Designing a Minibinder for Glutathione-Dependent Formaldehyde-Activating Enzyme

How does a small protein cover a surface where aromatic rings and methionines lie among charged groups? It must shield the greasy parts from water without burying polar atoms that lack partners. That is the problem this site on the glutathione-dependent formaldehyde-activating enzyme of Pseudomonadota poses for an 87-residue helical minibinder. Every structure and binding outcome here is computed, not measured.

Target sequence: MDTRQANGSCLCGKIKVKLGAFNSQVYACHCGMCRKWSGSLLMSVDAGKSVQFEGEEYIQVYDSSAWAERGFCKNCGTHLFYRVKATQDYFLPIGLLDDIQDDQVQFVSQIYIDRKPAYFSFANPTQTMTEAQVMAMFAAPEE

Starting binder: QKLSEDELFVKVMLKYAKRFAKRYSKNPNFNYKAFFFGMLMAFKNGKEPLERMKKVFKETGGSKKAFEAFAKNVRKIKREVRRLRKQ

This is the structural model for those sequences.
Amino acid sequence: MDTRQANGSCLCGKIKVKLGAFNSQVYACHCGMCRKWSGSLLMSVDAGKSVQFEGEEYIQVYDSSAWAERGFCKNCGTHLFYRVKATQDYFLPIGLLDDIQDDQVQFVSQIYIDRKPAYFSFANPTQTMTEAQVMAMFAAPEE
Amino acid sequence: QKLSEDELFVKVMLKYAKRFAKRYSKNPNFNYKAFFFGMLMAFKNGKEPLERMKKVFKETGGSKKAFEAFAKNVRKIKREVRRLRKQ
Repeated sequence: MDTRQANGSCLCGKIKVKLGAFNSQVYACHCGMCRKWSGSLLMSVDAGKSVQFEGEEYIQVYDSSAWAERGFCKNCGTHLFYRVKATQDYFLPIGLLDDIQDDQVQFVSQIYIDRKPAYFSFANPTQTMTEAQVMAMFAAPEE
Repeated sequence: QKLSEDELFVKVMLKYAKRFAKRYSKNPNFNYKAFFFGMLMAFKNGKEPLERMKKVFKETGGSKKAFEAFAKNVRKIKREVRRLRKQ
């Protein structure tokens, strides 16, 4: 498990974030909500519970689903996180992090690849999963 | 301290996702948690994944055996959620 600190800030600087640790794997989600929230897709890192904020009074939380919240800066609109309510696991847009060097992360996976618009593709070799493949993960055979 | 039914569903589902992902991916660096939470990003509540799976299997001609295994696992998860809610 890769452990690495990182720092980020919103565009206006009123919110700062510090990750005590995060997974070096970068993931893309092409689902409709992530495309709308992020403008194209959400490229994120799994920060787990290792997140500290400064300027919390500027954090606006949108209750995006029964199980998760999406946070953003109420002053500048910068999107900060997707947070799972039950576990308090954070996923942060990779672009939020100011001090990440390119060789410290790897783009490894795309989920909902069947929802990605046809007008672009990534050159990186990544694992991909369609909606059907994601759902099949929960169809474990028992004999 | 008391989780909603959907929040409890997430915790139980995560437990099953961990178990099944190791069987599904041969990549030793596969982050099942990121995939499971990525799956959650597409949906607003616990009803949507089940309805979407039924539609996907119907549309793609998916295996009856695979759909029945999925339905069995969903029933197990729902029973565990009900049991935990009584505690």

Each round makes changes to the incumbent, the best binder so far.

Round 1. Q: Does the variant with p.Asn31Tyr, p.Phe36Tyr and p.Phe43Trp retain less predicted affinity than the incumbent? A: Yes, far less. In the starting binder, loop residue Asn31 hydrogen-bonds to target Asp46, Phe36 in helix 2 grazes target Phe138, and loop residue Phe43 rests against target Trp67 and Met135. All three side chains grow, so crowding is plausible, but the variant cannot be placed reliably.

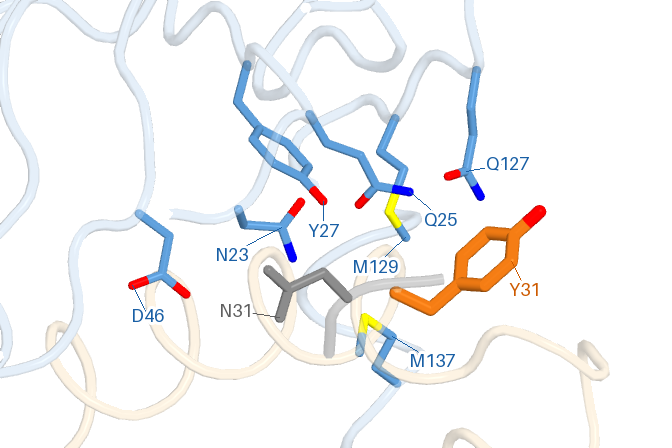
The p.Asn31Tyr change is overlaid on the earlier pose, old side chain gray and new orange, with target residues including Gln25, Tyr27 and Asp46 in blue. Throughout, dashed lines are the polar contacts of just the one model drawn; the discussion ignores those that don't recur across predictions.

Round 2. Q: Is predicted binding lost with p.Val10Leu, p.Lys44Leu and p.Asn73Met? A: Yes, it declines sharply. Binder Val10 meets target Trp67, binder Lys44 lies against target Met33, and binder Asn73 hydrogen-bonds to the backbone of target Phe138. Two polar side chains turn greasy, but without a trustworthy model the cause stays open.

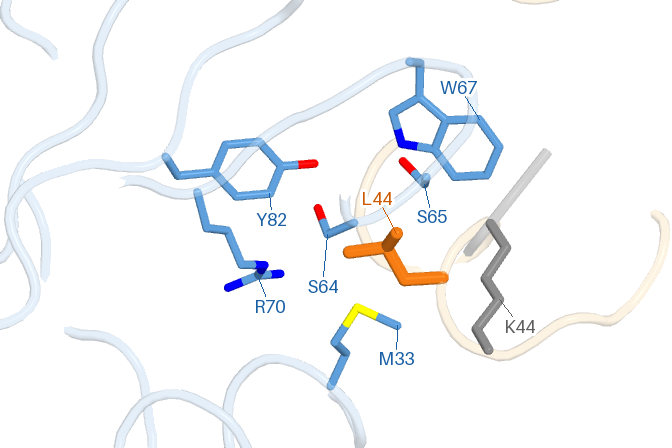
The p.Lys44Leu change is shown with target Met33, Trp67 and Arg70.

Round 3. Q: Does p.Lys44Asp favour binding or disfavour it? A: The prediction disfavours it. This binder loop position keeps target Met33 and gains a hydrogen bond to target Ser65 and a salt bridge to target Arg70. However, its backbone bond to target Ala66 disappears, as does binder Leu40's to target Trp67. Backbone fit may matter more here than an attractive charge pair.

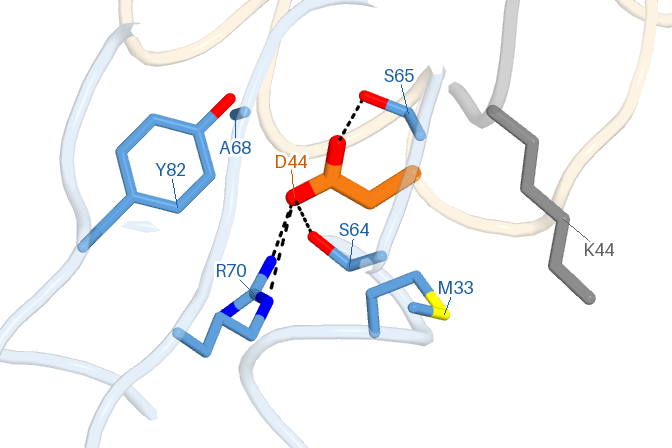
The p.Lys44Asp change appears beside target Met33, Ser65 and Arg70.

Round 4. Q: Will p.Ser4Tyr, p.Asn31Arg and p.Met53Val let the binder engage the target more strongly? A: No, far less strongly, by prediction. In the incumbent, Ser4 skims target Ala66, Asn31 bonds to target Asp46, and Met53 in helix 3 meets target Met135. Arginine could in principle pair with that aspartate, but no dependable complex emerges to explain the failure.

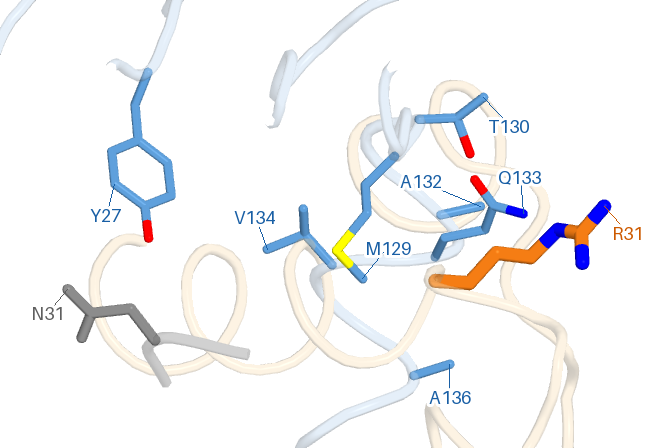
The p.Asn31Arg change is overlaid on the earlier pose, with target Tyr27, Met129 and Val134.

Round 5. Q: Does the variant with p.Val56Thr, p.Ala66Arg and p.Ala69Arg retain less predicted affinity? A: No, it holds more and becomes the incumbent. In binder helix 4, Ala66 only brushes target Ala139, whereas Arg66 lies against target Ala136 and Ala139. Binder position 69 keeps its contact with target Ala139, and position 56 still grazes target Ala132. Arginine's long stem may supply useful reach, though no change is isolated.

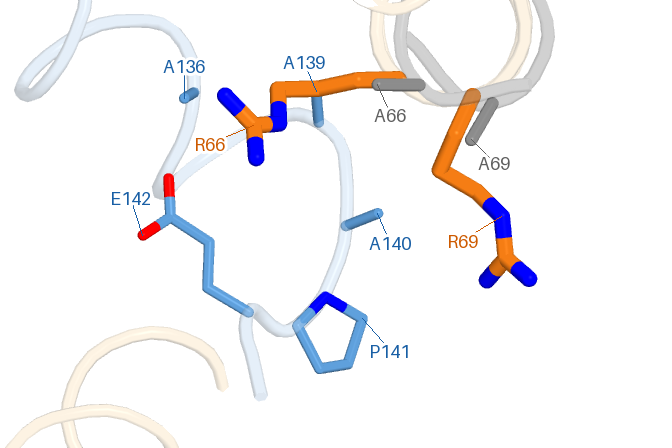
The p.Ala69Arg and p.Ala66Arg changes are drawn with target Ala136, Ala139 and Glu142.

Round 6. Q: Is predicted binding lost with p.Lys44Asp on this new incumbent? A: Yes, it declines. The aspartate again pairs with target Arg70, now also hydrogen-bonding to target Tyr82. Again the backbone bond to target Ala66 goes, this time along with binder Phe43's to target Trp67. The repetition suggests that aspartate unsettles this loop.

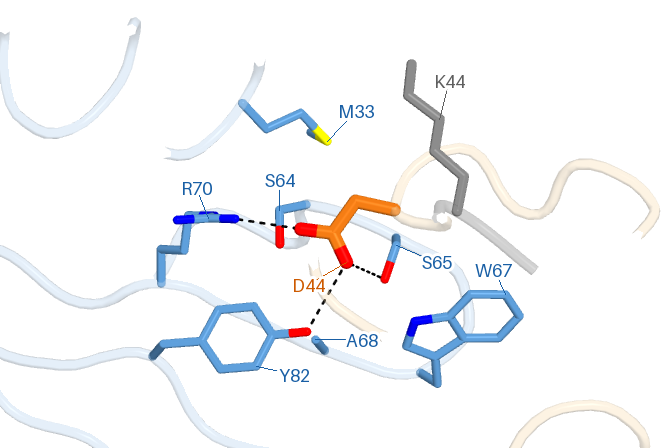
The p.Lys44Asp change is shown with target Met33, Arg70 and Tyr82.

Round 7. Q: Does p.Phe20Ile favour predicted binding or disfavour it? A: Neither, it seems, so the incumbent stays. In binder helix 1, phenylalanine contacts target Phe138, while isoleucine contacts both it and target Met137. A branched hydrocarbon apparently serves this greasy patch about as well as a ring.

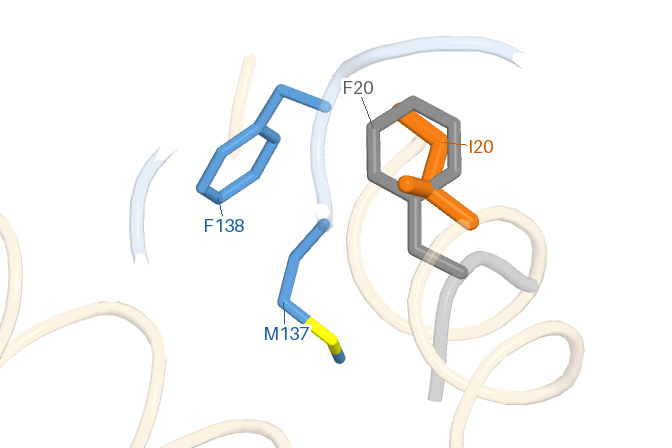
The p.Phe20Ile change appears beside target Met137 and Phe138.

Round 8. Q: Will p.Met41Trp, p.Arg66Leu and p.Asn73Met let the binder engage more strongly? A: No, modelled engagement is far weaker. Binder Met41, in helix 2, nestles among target Cys29, Cys34, Leu42, Tyr82 and Phe91, where rigid tryptophan may not fit. Yet binder Arg66's packing and Asn73's bond to the target backbone are also at stake, and the variant's placement is too uncertain to assign blame.

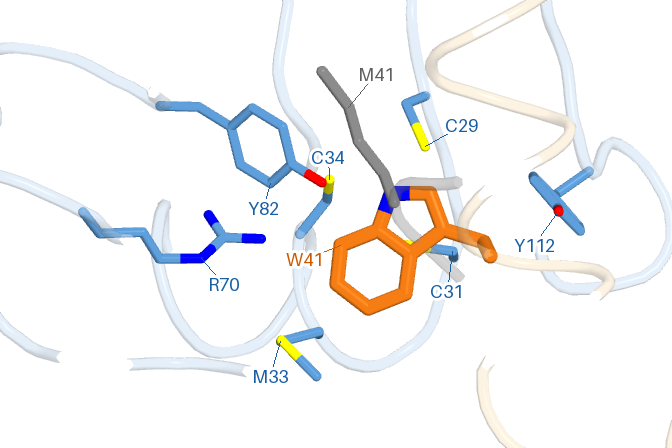
The p.Met41Trp change is drawn among target Cys29, Cys34 and Tyr82.

Round 9. Q: Does the variant with p.Val10Ile, p.Arg23Gln and p.Ala42Pro retain less predicted affinity? A: Yes, it retains less. Binder Ile10 keeps target Trp67, Pro42 keeps target Cys31 and Tyr112, and position 23 trades a glancing touch on target Pro141 for packing against target Ala140. The cost may lie at target Trp67, which loses binder Phe9's contact and backbone bonds from binder Leu40 and Phe43.

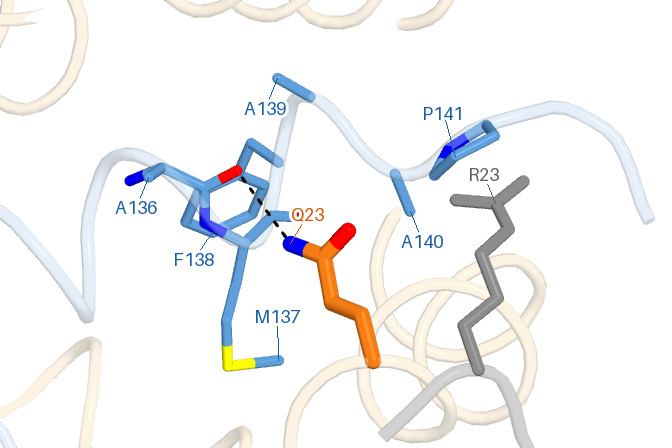
The p.Arg23Gln change is shown with target Ala140 and Pro141.

Round 10. Q: Is predicted binding lost with p.Phe9Tyr, p.Ala34Glu and p.Arg69Val? A: Yes, it falls steeply, leaving no credible arrangement. The incumbent's Phe9, Ala34 and Arg69 contact target Trp67, Tyr27 and Ala139, respectively. Glutamate might force bulk and charge into a snug spot near target Asp46, but that is conjecture.

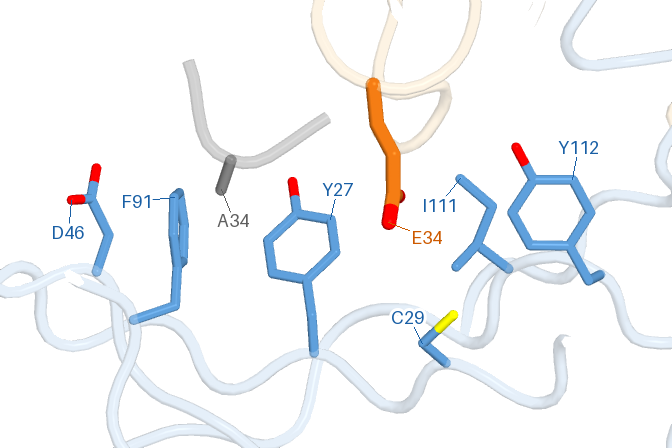
The p.Ala34Glu change is overlaid on the earlier pose, with target Tyr27, Asp46 and Phe91.

Round 11. Q: Do p.Val10Met, p.Tyr24Val and p.Phe70Ile favour binding or disfavour it? A: They are predicted to disfavour it. Binder Met10 still meets target Trp67, but position 24 lets go of target Met137, and position 70 loses target Met135 and Phe138, keeping only Ala139. Shrinking two aromatic residues probably leaves this hydrophobic target helix less covered.

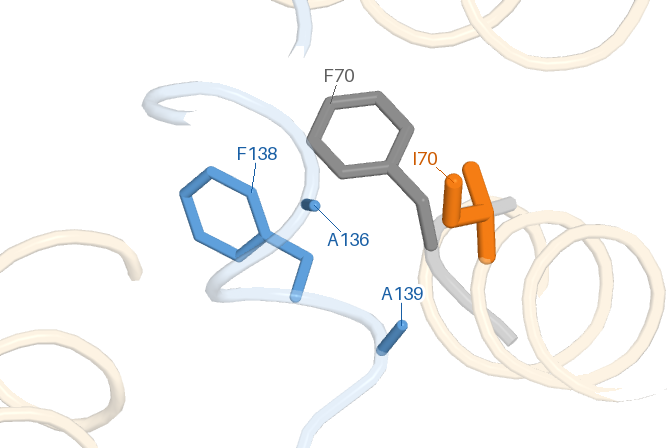
The p.Phe70Ile change appears with target Phe138 and Ala139, the old binder overlaid on the new pose.

Round 12. Q: Will p.Leu14Glu let the binder engage more strongly? A: No, less strongly in the model. Either side chain in binder helix 1 only skims target Thr87. Elsewhere, binder Arg66 loses target Ala136 while two polar links form, so the contacts offer no clear explanation.

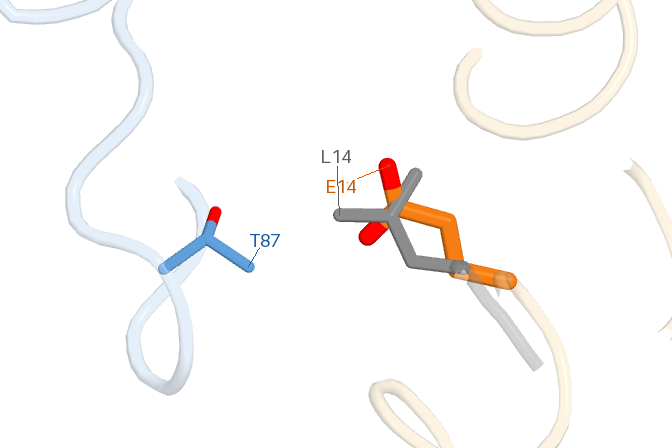
The p.Leu14Glu change is drawn beside target Thr87.

Round 13. Q: Does the variant with p.Phe35Met, p.Ala42Pro and p.Gly46Met retain less predicted affinity? A: No, it holds more, and all three changes carry forward. Binder position 35, in helix 2, exchanges target Phe138 for Ile111 while keeping target Met129, Val134 and Met137. Flexible methionine may fit this patch better. Binder Pro42 preserves alanine's contacts, and position 46 still grazes target Trp67. Both backbone bonds lost in round 9 vanish here too, so their loss alone is unlikely to explain that setback.

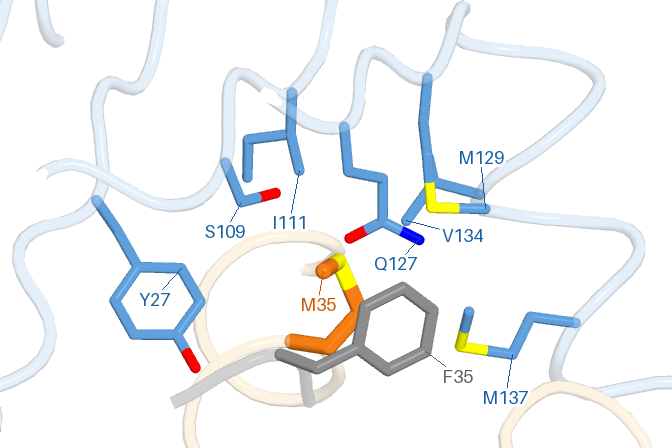
The p.Phe35Met change is shown among target Ile111, Met129, Val134 and Met137.

Round 14. Q: Is predicted binding lost with p.Asp6Glu, p.Leu40Met and p.Asn73Pro? A: Yes, it declines. Binder Glu6 keeps target Ala66, Met40 keeps target Trp67 and restores a backbone bond to it, and position 73 stays peripheral. Proline may strain binder helix 4, and lost packing by binder Phe9 and Phe20 could contribute.

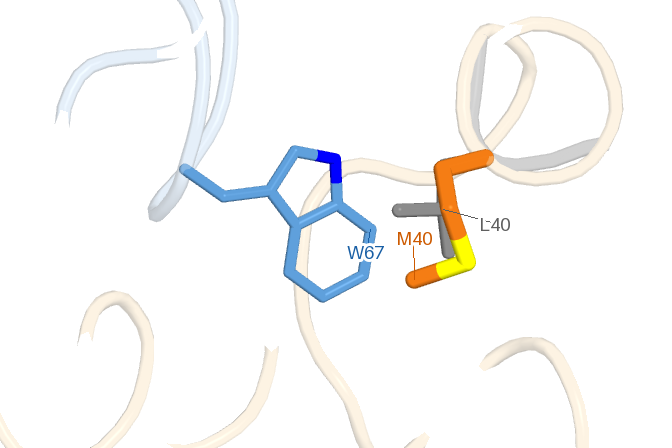
The p.Leu40Met change appears beside target Trp67.

Round 15. Q: Does p.Phe67Gln favour binding or disfavour it? A: It favours predicted binding, giving a new incumbent. Neither residue at this helix 4 position touches the target consistently, so contacts do not explain the gain. A polar side chain may simply suit the binder's own structure here.

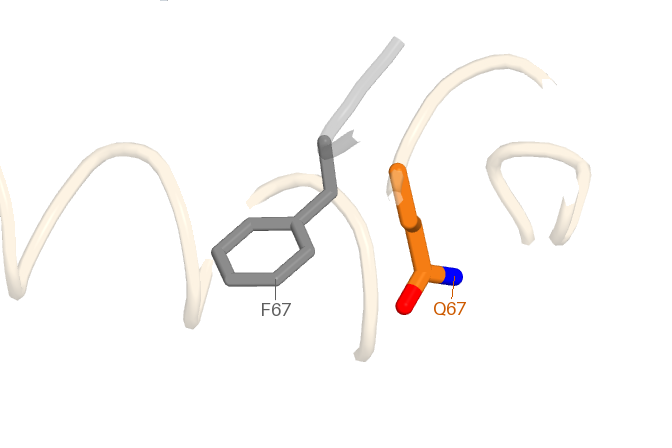
The p.Phe67Gln change is shown with the old binder overlaid on the new pose and no target residue near enough to draw.

Round 16. Q: Will p.Phe20Ile, p.Ser25Tyr and p.Phe43Tyr let the binder engage more strongly? A: No, about as strongly by prediction, and the incumbent stays. Binder Tyr43 keeps its packing and adds a hydrogen bond to target Glu131, while Tyr25 reaches target Met137, which serine does not. But binder Tyr24 loses that methionine, position 20 loses target Ala140, and Met39 loses target Phe138. Gains and losses may cancel.

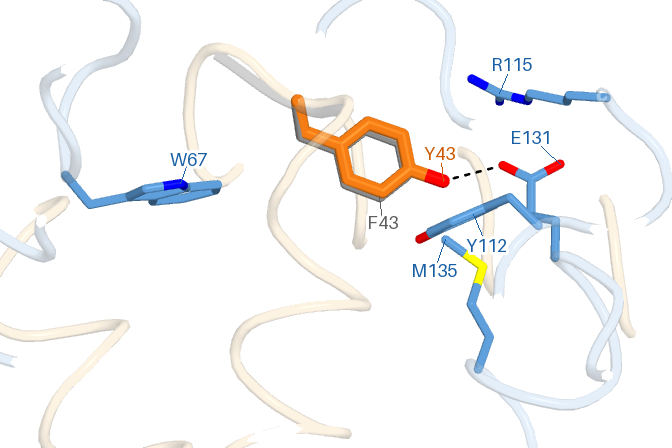
The p.Phe43Tyr change is drawn with target Trp67, Glu131 and Met135.

Round 17. Q: Does the variant with p.Ala17Leu, p.Met53Val and p.Arg66Trp retain less predicted affinity? A: Yes, it retains less. Binder Trp66 settles against target Ala140 and Pro141, where arginine by now makes only light contact, and Val53 keeps target Met135. However, binder position 17 loses target Phe138, and Phe9 loses target Trp67. The bulkier leucine may displace helix 1.

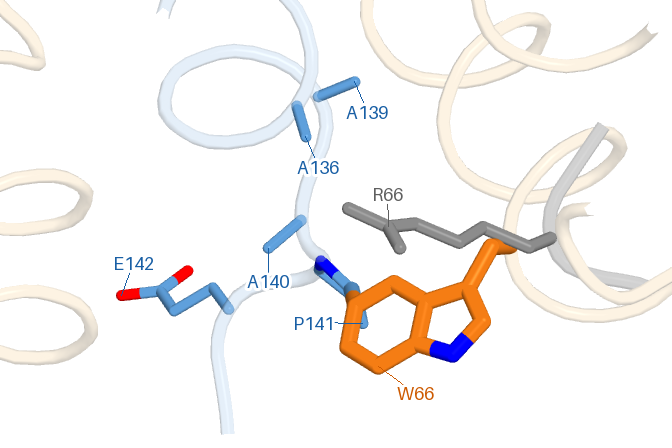
The p.Arg66Trp change appears with target Ala136, Ala140 and Pro141.

Round 18. Q: Is predicted binding lost with p.Met53Gln? A: Yes, it declines. Binder Met53 presses against target Met135, which glutamine scarcely reaches, and binder Phe57 loses target Ala139. The two side chains are similar in length, so the polar amide is probably a poorer partner for this greasy surface.

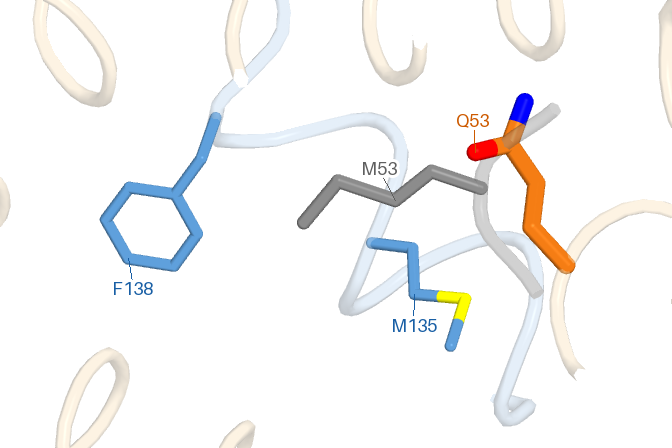
The p.Met53Gln change is shown beside target Met135 and Phe138.

The best design is the incumbent from round 15, predicted to bind far better than the start, with a confidently modelled interface. It carries p.Phe35Met, p.Ala42Pro, p.Gly46Met, p.Val56Thr, p.Ala66Arg, p.Phe67Gln and p.Ala69Arg.

Final binder: QKLSEDELFVKVMLKYAKRFAKRYSKNPNFNYKAMFFGMLMPFKNMKEPLERMKKTFKETGGSKKRQERFAKNVRKIKREVRRLRKQ

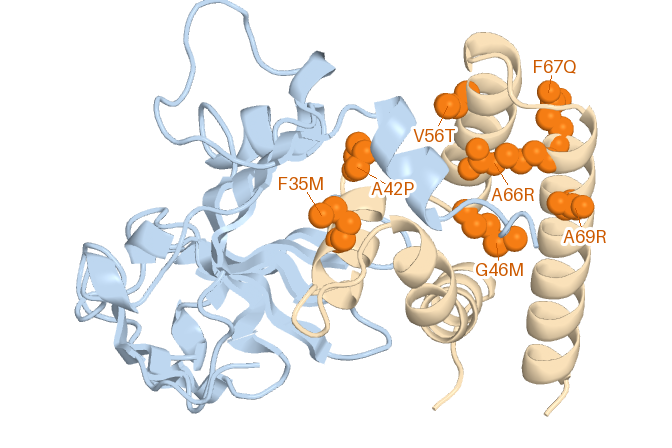
The whole final complex shows the target in pale blue and the binder in pale orange, with side chains that differ from the start as orange spheres.

What, then, does this target want? The predictions favour a closely fitted hydrophobic centre on binder helix 2: small Ala34 against target Tyr27, Phe37 against target Val84 and Phe91, flexible Met35 and Met39 along the target helix bearing Phe138, and Met41 beside target Cys29 and Cys34. Binder Phe9, Val10, Leu40 and Phe43 surround target Trp67. Position 20 accepts phenylalanine or isoleucine, while position 53 does better with methionine than glutamine.

Polar links complete the modelled interface. Binder Asn31 and Lys33 engage target Asp46, binder Arg52 pairs with target Glu131, and binder Lys44 bonds through its backbone to target Ala66. Away from the target, position 67 prefers glutamine to phenylalanine. The arginines at binder positions 66 and 69 are not among the final main contacts, so their role remains uncertain.

The predictions argue against acidic residues at binder positions 14 and 44. More tentatively, since these changes come in groups, they discourage extra bulk at 17, 31, 34 and 41, smaller side chains at 24 and 70, and proline at 73. They suggest judging any new hydrogen bond or salt bridge together with the contacts it displaces.